Target, a probable endolytic peptidoglycan transglycosylase RlpA: MLKTIGTTFSAAFLCTTLAVVSAIASPTVKDFSGNADYYANCYHGKKTASGALHDKTKFMAAHRTLPFGTKVRITHRKTKKQCVVVINDRGPFTADRVIDVSYAAAQELGIVSGSKMVDCEVIAED

Starting nanobody, numbered sequentially along its chain: EVQLQASGGGLVQAGGSLRLSCAASRSLSSFYSTGWYRQAPGKQRELVASILDSGTAFYPDSVKGRFAISRDNAENTVYLQMNSLKPEDTAVYYCNTNNRRGDEFWGQGTQVTVSS

Co-folded model of the target and the binder:
Amino acid sequence: MLKTIGTTFSAAFLCTTLAVVSAIASPTVKDFSGNADYYANCYHGKKTASGALHDKTKFMAAHRTLPFGTKVRITHRKTKKQCVVVINDRGPFTADRVIDVSYAAAQELGIVSGSKMVDCEVIAED
Amino acid sequence: EVQLQASGGGLVQAGGSLRLSCAASRSLSSFYSTGWYRQAPGKQRELVASILDSGTAFYPDSVKGRFAISRDNAENTVYLQMNSLKPEDTAVYYCNTNNRRGDEFWGQGTQVTVSS
Repeated sequence: MLKTIGTTFSAAFLCTTLAVVSAIASPTVKDFSGNADYYANCYHGKKTASGALHDKTKFMAAHRTLPFGTKVRITHRKTKKQCVVVINDRGPFTADRVIDVSYAAAQELGIVSGSKMVDCEVIAED
Repeated sequence: EVQLQASGGGLVQAGGSLRLSCAASRSLSSFYSTGWYRQAPGKQRELVASILDSGTAFYPDSVKGRFAISRDNAENTVYLQMNSLKPEDTAVYYCNTNNRRGDEFWGQGTQVTVSS
């Protein structure tokens, strides 16, 4: 009885909150900030954790936990330069970096030299 | 909306040369970079060359010194000059491009066959 009543009550709750919660809440996905860096040249053409090849001329990135295919808008904190990258690799595995980007993304953001502090916005998936 | 037409493949003797073309249906200035990939039967696809809108080119070690990528904005075409061809270069070659918004486009493949 309690499971049946709980399921019915949860179904009604899910009917109202699922439409809102599923559309709004992705509790494991959030914006983040920190230092960015970029792939060394020797990684060009190497297989990433997703199985896709690293192409330093495409807007690609590594993140520790974001799903592969996630789009992230990166904004340089000082200059406000922006680009959108697609997560296709894992890392960086050091506490001092939050994202590693392709060389193309690094050029667009202006982080090849100078300050590497960025703000990252995860673009919601459909 | 964006179409890429790869052409120029064919049969060539080992040591020979071939020039592939990737013609775009839109101005090349719309794209940040263009690349060439290849896939042989039973093998994984591999990157063989990339070129930025600045003209800067990149190559993996397997083709460096033998292949040269270039772009001609007047013709809306990116070229892959392949020299000193080896039988292991036999594959279907695909061109690919991306813009600054992260949109990616692929062309149809063109077959390259290098006979010993």

The site centres on a target loop running from Asp55 to Phe59, flanked by His44 and a helix bearing Gln107 and Glu108. The nanobody meets it with all three CDR loops and part of its framework. All structures and effects described here are computed predictions of the interface, not measurements.

## Variant 1

What does Phe58Arg do in CDR2?

Result: It ranks lower than the starting design, which remains the current lead. Phe58 rests against target His44, Lys56 and Thr57, whereas the arginine variant has no reliable predicted pose. A positive charge beside Lys56 may be a poor substitute for an aromatic ring.

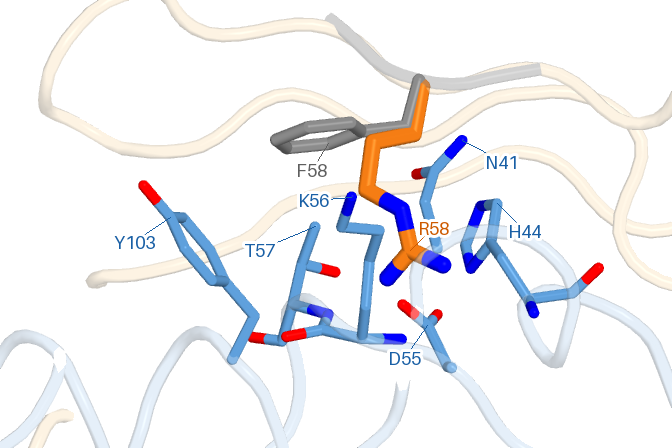
Phe58Arg near target His44, Lys56 and Thr57, with the old side chain gray, the new one orange and target residues blue. The close-ups each come from a single predicted structure, whose polar contacts are dashed; the description keeps to bonds found in a majority of the models.

## Variant 2

How does Gly102Leu fare in CDR3?

Result: It is expected to enhance affinity and becomes the current lead. Glycine makes no lasting contact, but leucine reaches target Phe59, Lys71, Val84, Val85 and Val86. Covering this largely hydrophobic patch probably explains the gain. Binder Tyr32 also moves from target Ala104 and Gln107 toward Lys58 and the Phe59 backbone.

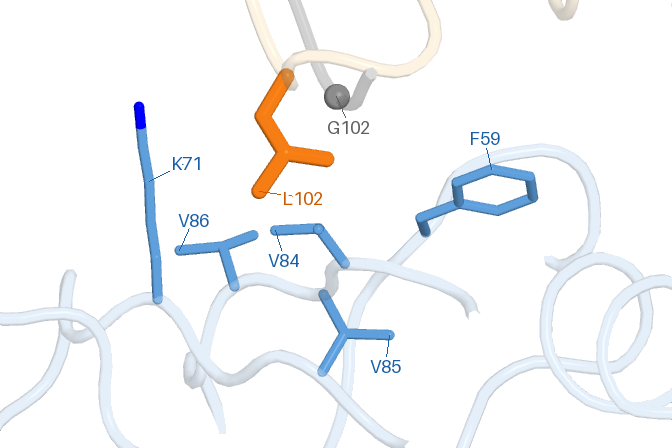
Gly102Leu with target Phe59, Lys71 and Val84 to Val86.

## Variant 3

What follows from Ser54Asp + Asn98Ala, in CDR2 and CDR3?

Result: The pair outperforms the lead in silico and is carried forward. Ser54 has no steady partner, while Asp54 hydrogen-bonds to target Gln107. Ala98 gives up asparagine's hydrogen bond to target Lys58 but still touches that residue, and binder Leu52 gains contact with target Tyr103. Neither mutation can be credited alone.

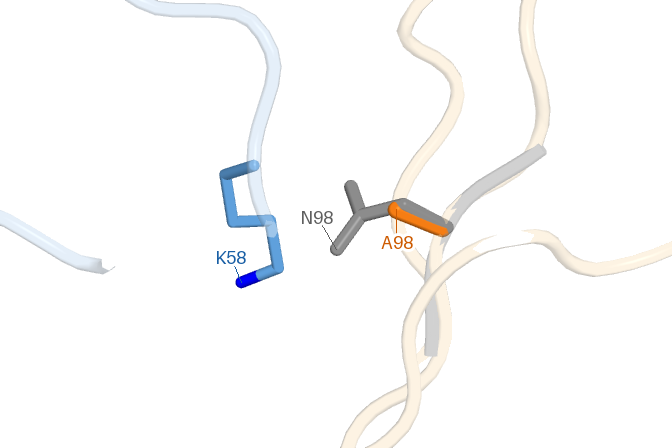
Asn98Ala beside target Lys58.

## Variant 4

Does Asp103Ser in CDR3 make a difference?

Result: It ranks about level with the lead and is not kept. Neither side chain engages the target consistently, so the charge here seems to matter little. Binder Ser33 gains a hydrogen bond to the backbone of target Thr57, without evident benefit.

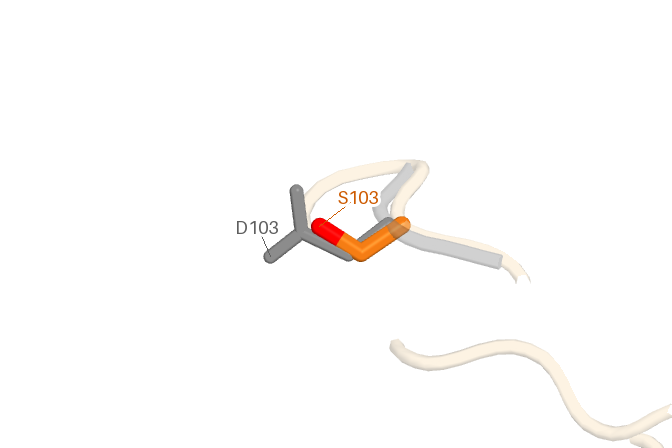
Asp103Ser, with no target residue near enough to draw.

## Variant 5

What about Phe31Leu + Tyr32His in CDR1?

Result: This variant is expected to be a stronger binder and takes over as lead. Position 31 has no steady target contact either way. His32 stays against target Phe59 but loses tyrosine's hydrogen bond to that backbone and its contact with Lys58. These contacts do not explain the improvement.

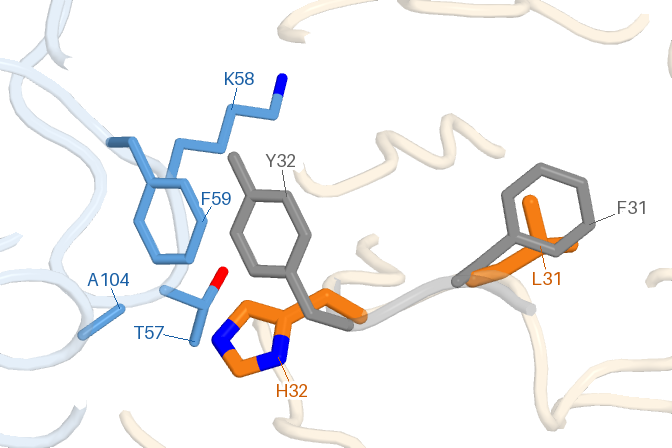
Phe31Leu + Tyr32His near target Thr57, Lys58, Phe59 and Ala104.

## Variant 6

Where does Leu102Phe + Glu104Val leave CDR3?

Result: It ranks far lower, and the lead stands. In the lead, Leu102 sits on the hydrophobic patch and Glu104 forms a salt bridge with target Lys58. The variant cannot be placed confidently. Valine cannot pair with lysine's charge and phenylalanine may crowd the patch, so either could be responsible.

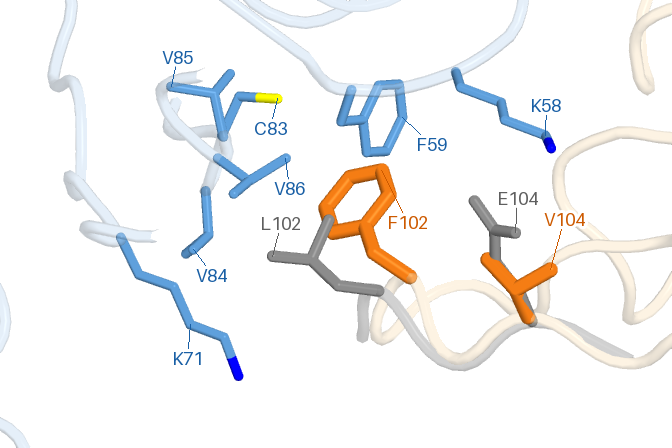
Leu102Phe + Glu104Val near target Lys58, Phe59, Lys71 and Val84.

## Variant 7

How does His32Asn + Asp54Ser, in CDR1 and CDR2, compare?

Result: It underperforms in silico and is set aside. Asn32 still touches target Phe59, while Ser54 hydrogen-bonds to target Glu108 instead of Gln107. The nanobody shifts, and binder Ser33 loses target Thr57. New contacts from binder Leu52 to target Phe59 and Ala104 apparently do not compensate.

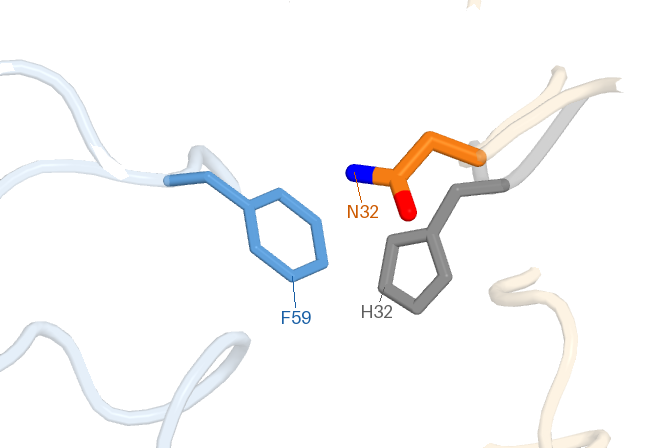
His32Asn beside target Phe59.

## Variant 8

What happens with Ser33Asp + Glu104Ala, in CDR1 and CDR3?

Result: The pair is expected to reduce affinity sharply and is dropped. No dependable pose emerges. Aspartate replaces the serine that hydrogen-bonds to target Thr57, bringing a negative charge near target Asp55. Alanine removes the salt bridge to target Lys58, and both changes are plausible costs.

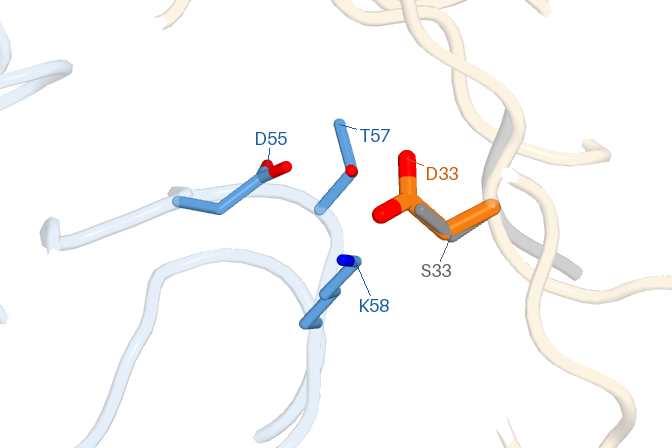
Ser33Asp near target Asp55, Thr57 and Lys58.

## Variant 9

What is the effect of Phe58Met + Arg100Met, in CDR2 and CDR3?

Result: The variant falls far below the lead in rank. In the lead, Phe58 nestles among target His44, Lys56, Thr57 and Tyr103, and Arg100 touches target Phe59 and forms a salt bridge with Glu108. Methionine offers neither a flat ring nor a charge, which may be why the predicted pose becomes uncertain.

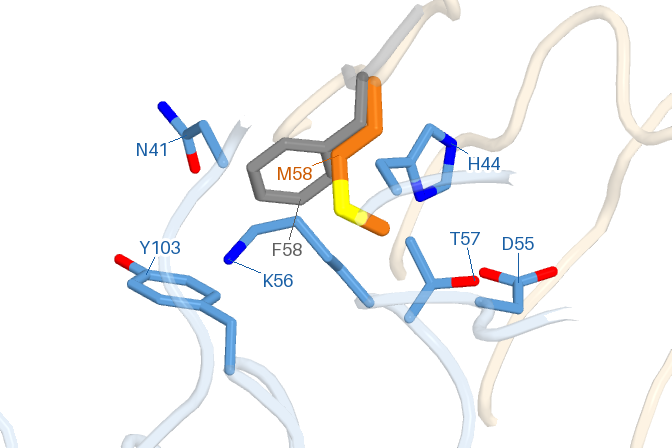
Phe58Met near target His44, Lys56, Thr57 and Tyr103.

## Variant 10

How does Phe58Tyr + Ala98Val perform, in CDR2 and CDR3?

Result: It is expected to be a much weaker binder and is not adopted. Its placement is unresolved. Tyrosine adds a hydroxyl to the ring beside target His44, and valine adds branching against target Lys58. One or both positions may lack room.

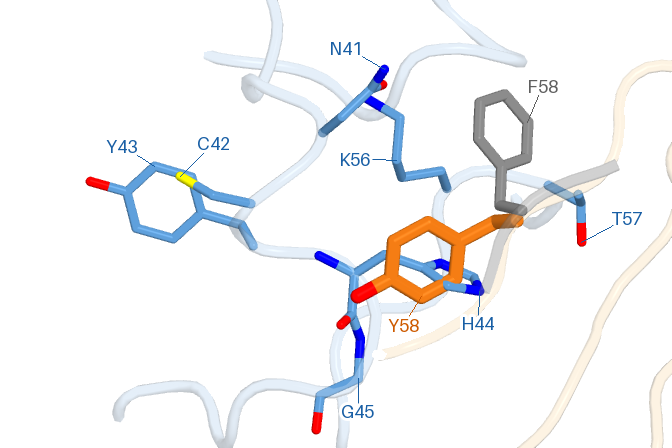
Phe58Tyr near target Asn41, His44, Lys56 and Thr57.

## Variant 11

What does Ser50Asn + Tyr59Val bring to CDR2?

Result: It underperforms badly in silico, leaving the lead unchanged. Ser50 hydrogen-bonds to target Asp55 and lies against Thr57, while binder Tyr59 only grazes target His44. The variant has no trustworthy pose. Asparagine may be too large for serine's place, though replacing the tyrosine could also disturb the nanobody itself.

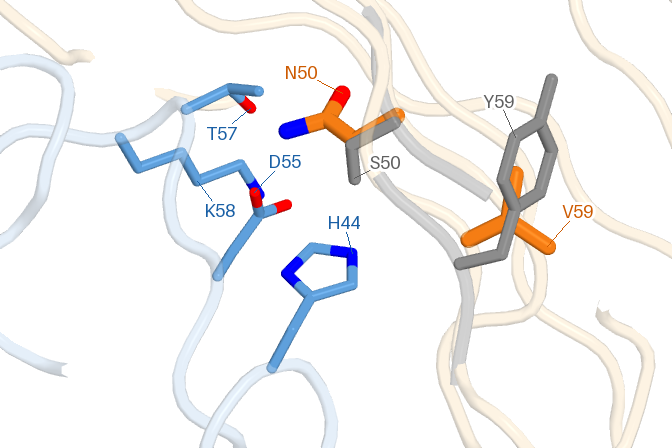
Ser50Asn + Tyr59Val near target His44, Asp55 and Thr57.

## Variant 12

And Ser33Asn + Ser50Tyr, in CDR1 and CDR2?

Result: A large drop in affinity is predicted, so neither mutation is kept. Both serines lie against target Thr57, with Ser33 hydrogen-bonding to it and Ser50 to target Asp55. Larger side chains could hold this loop away, consistent with the lack of a clear pose.

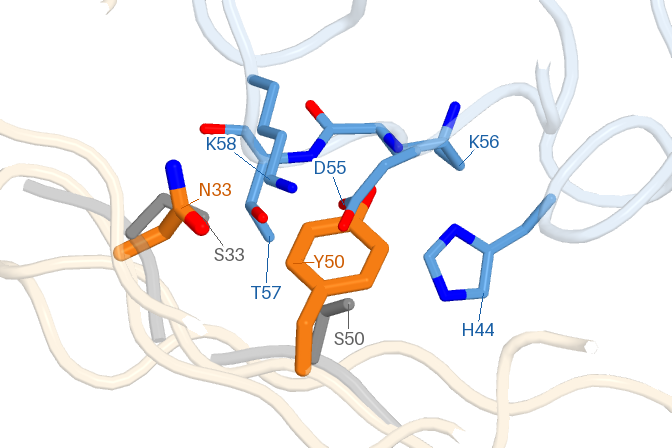
Ser33Asn + Ser50Tyr near target Asp55, Lys56 and Thr57.

## Variant 13

What comes of Asp54Ser + Ala98Asn, which restores two starting residues?

Result: It ranks much lower, and the lead holds. Asn98 regains its hydrogen bond to target Lys58, but Ser54 has no steady partner. As in variant 7, the nanobody shifts, parting binder Ser33 from target Thr57 and binder Tyr37 from target Leu53. Both variants carry Asp54Ser, suggesting that the bond from Asp54 to target Gln107 helps set the pose.

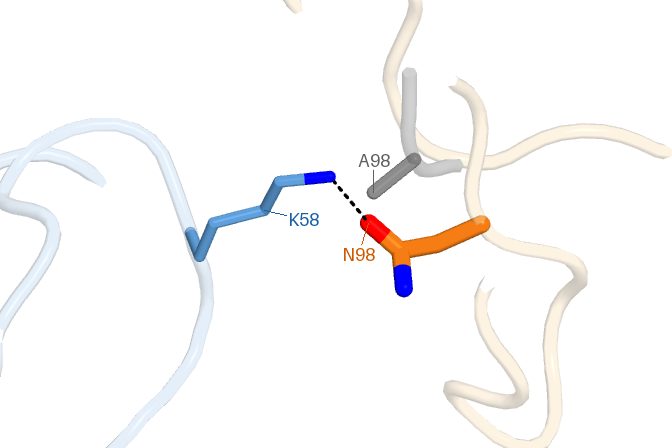
Ala98Asn beside target Lys58.

## Variant 14

How does His32Asn + Glu104Phe fare, in CDR1 and CDR3?

Result: This combination is expected to bind far more weakly and is discarded. The prediction settles on no firm pose. Asn32 can still touch target Phe59 in variant 7, so suspicion falls more on phenylalanine, which puts an uncharged ring where glutamate pairs with target Lys58.

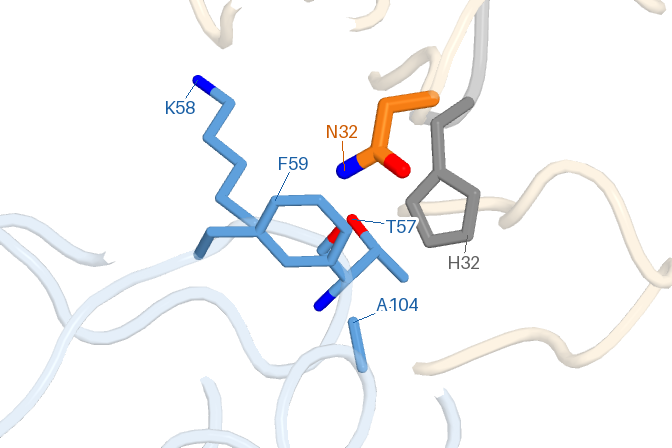
His32Asn near target Thr57, Lys58, Phe59 and Ala104.

## Variant 15

What does Ser33Tyr + Phe58Tyr do, in CDR1 and CDR2?

Result: The lead outperforms it in silico by a wide margin. Tyr33 puts a large ring where a small serine meets target Thr57, and Tyr58 repeats the extra hydroxyl of variant 10. Crowding is a reasonable guess, but without a reliable pose it cannot be traced to either.

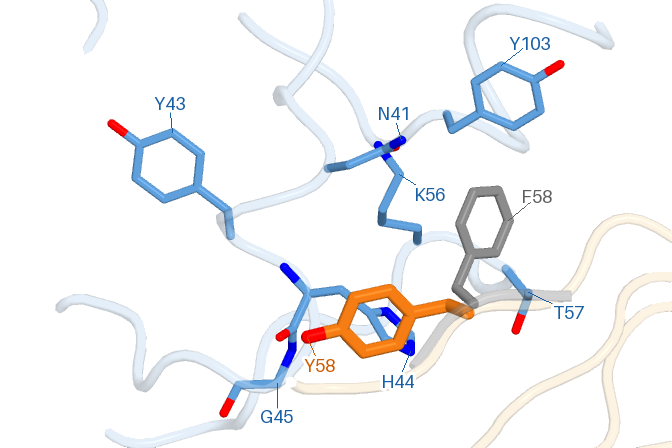
Phe58Tyr near target His44, Lys56, Thr57 and Tyr103.

## Variant 16

Where does Arg100Gly + Leu102Ile in CDR3 rank?

Result: It ranks far lower and is not retained. Its position on the target is uncertain. Glycine removes the salt bridge to target Glu108 and may loosen the loop. Isoleucine stays hydrophobic but branches nearer the backbone, possibly fitting less well against target Phe59 and Val84.

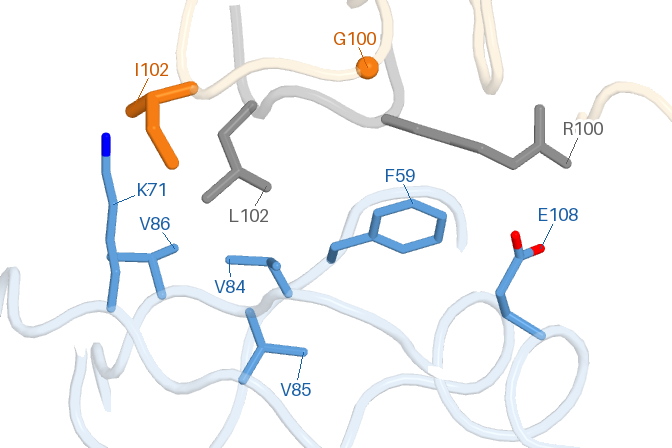
Arg100Gly + Leu102Ile near target Phe59, Lys71, Val84 and Glu108.

## Variant 17

What follows from Ser50Gln + Glu104Asp, in CDR2 and CDR3?

Result: The pair is expected to reduce affinity greatly, so the lead stays. Again there is no convincing pose. Glutamine is much longer than the serine bonded to target Asp55, while aspartate keeps its charge but may fall short of target Lys58. Matching polarity appears insufficient when length changes.

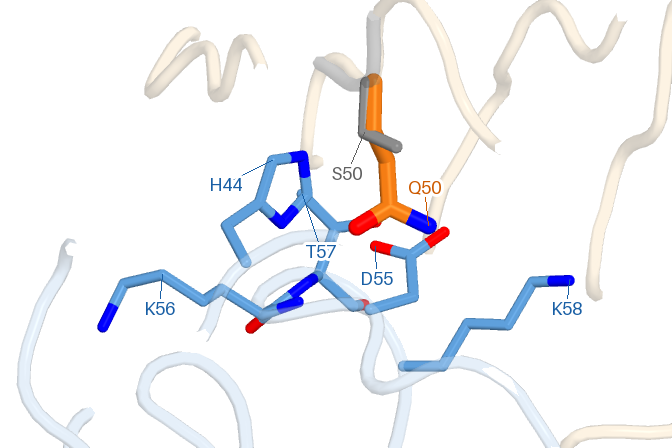
Ser50Gln near target Asp55, Thr57 and Lys58.

## The final design

Variant 5 is the best overall, carrying Phe31Leu + Tyr32His + Ser54Asp + Asn98Ala + Gly102Leu. It ranks far higher than the start and has a confidently predicted interface.

Final sequence: EVQLQASGGGLVQAGGSLRLSCAASRSLSSLHSTGWYRQAPGKQRELVASILDDGTAFYPDSVKGRFAISRDNAENTVYLQMNSLKPEDTAVYYCNTANRRLDEFWGQGTQVTVSS

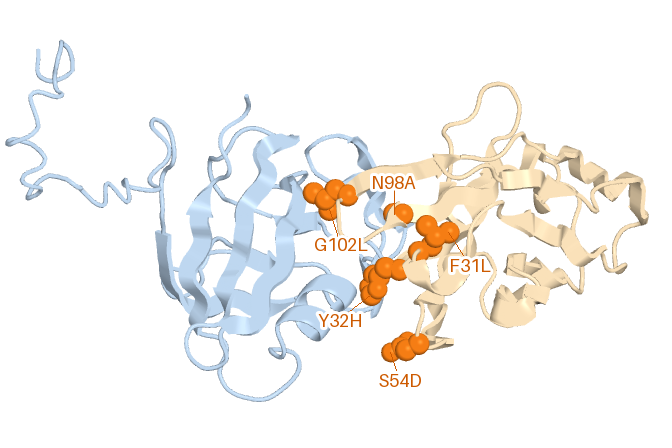
The final complex, with the target pale blue, the nanobody pale orange and the mutated side chains as orange spheres.

## What this target wants

At the target's central loop, the predictions favor small hydroxyl side chains, Ser33 and Ser50, against Thr57 and Asp55. Target Lys58 is met by binder Glu104, with hydrogen bonds from Tyr37 and Asn96 and a small Ala98 alongside.

Around this core, they favor binder Phe58 beside target His44, Leu102 on the patch around target Phe59 and Val84, and His32 against that same Phe59. On the target's helix, Gln107 pairs with binder Asp54 and Glu108 with binder Arg100. Binder position 103 accepts either aspartate or serine.

The predictions discourage enlarging serines 33 and 50, replacing Phe58, reshaping Leu102, or giving up Asp54 or either salt bridge. Most of these warnings come from paired mutations, so the cost of each change alone remains uncertain.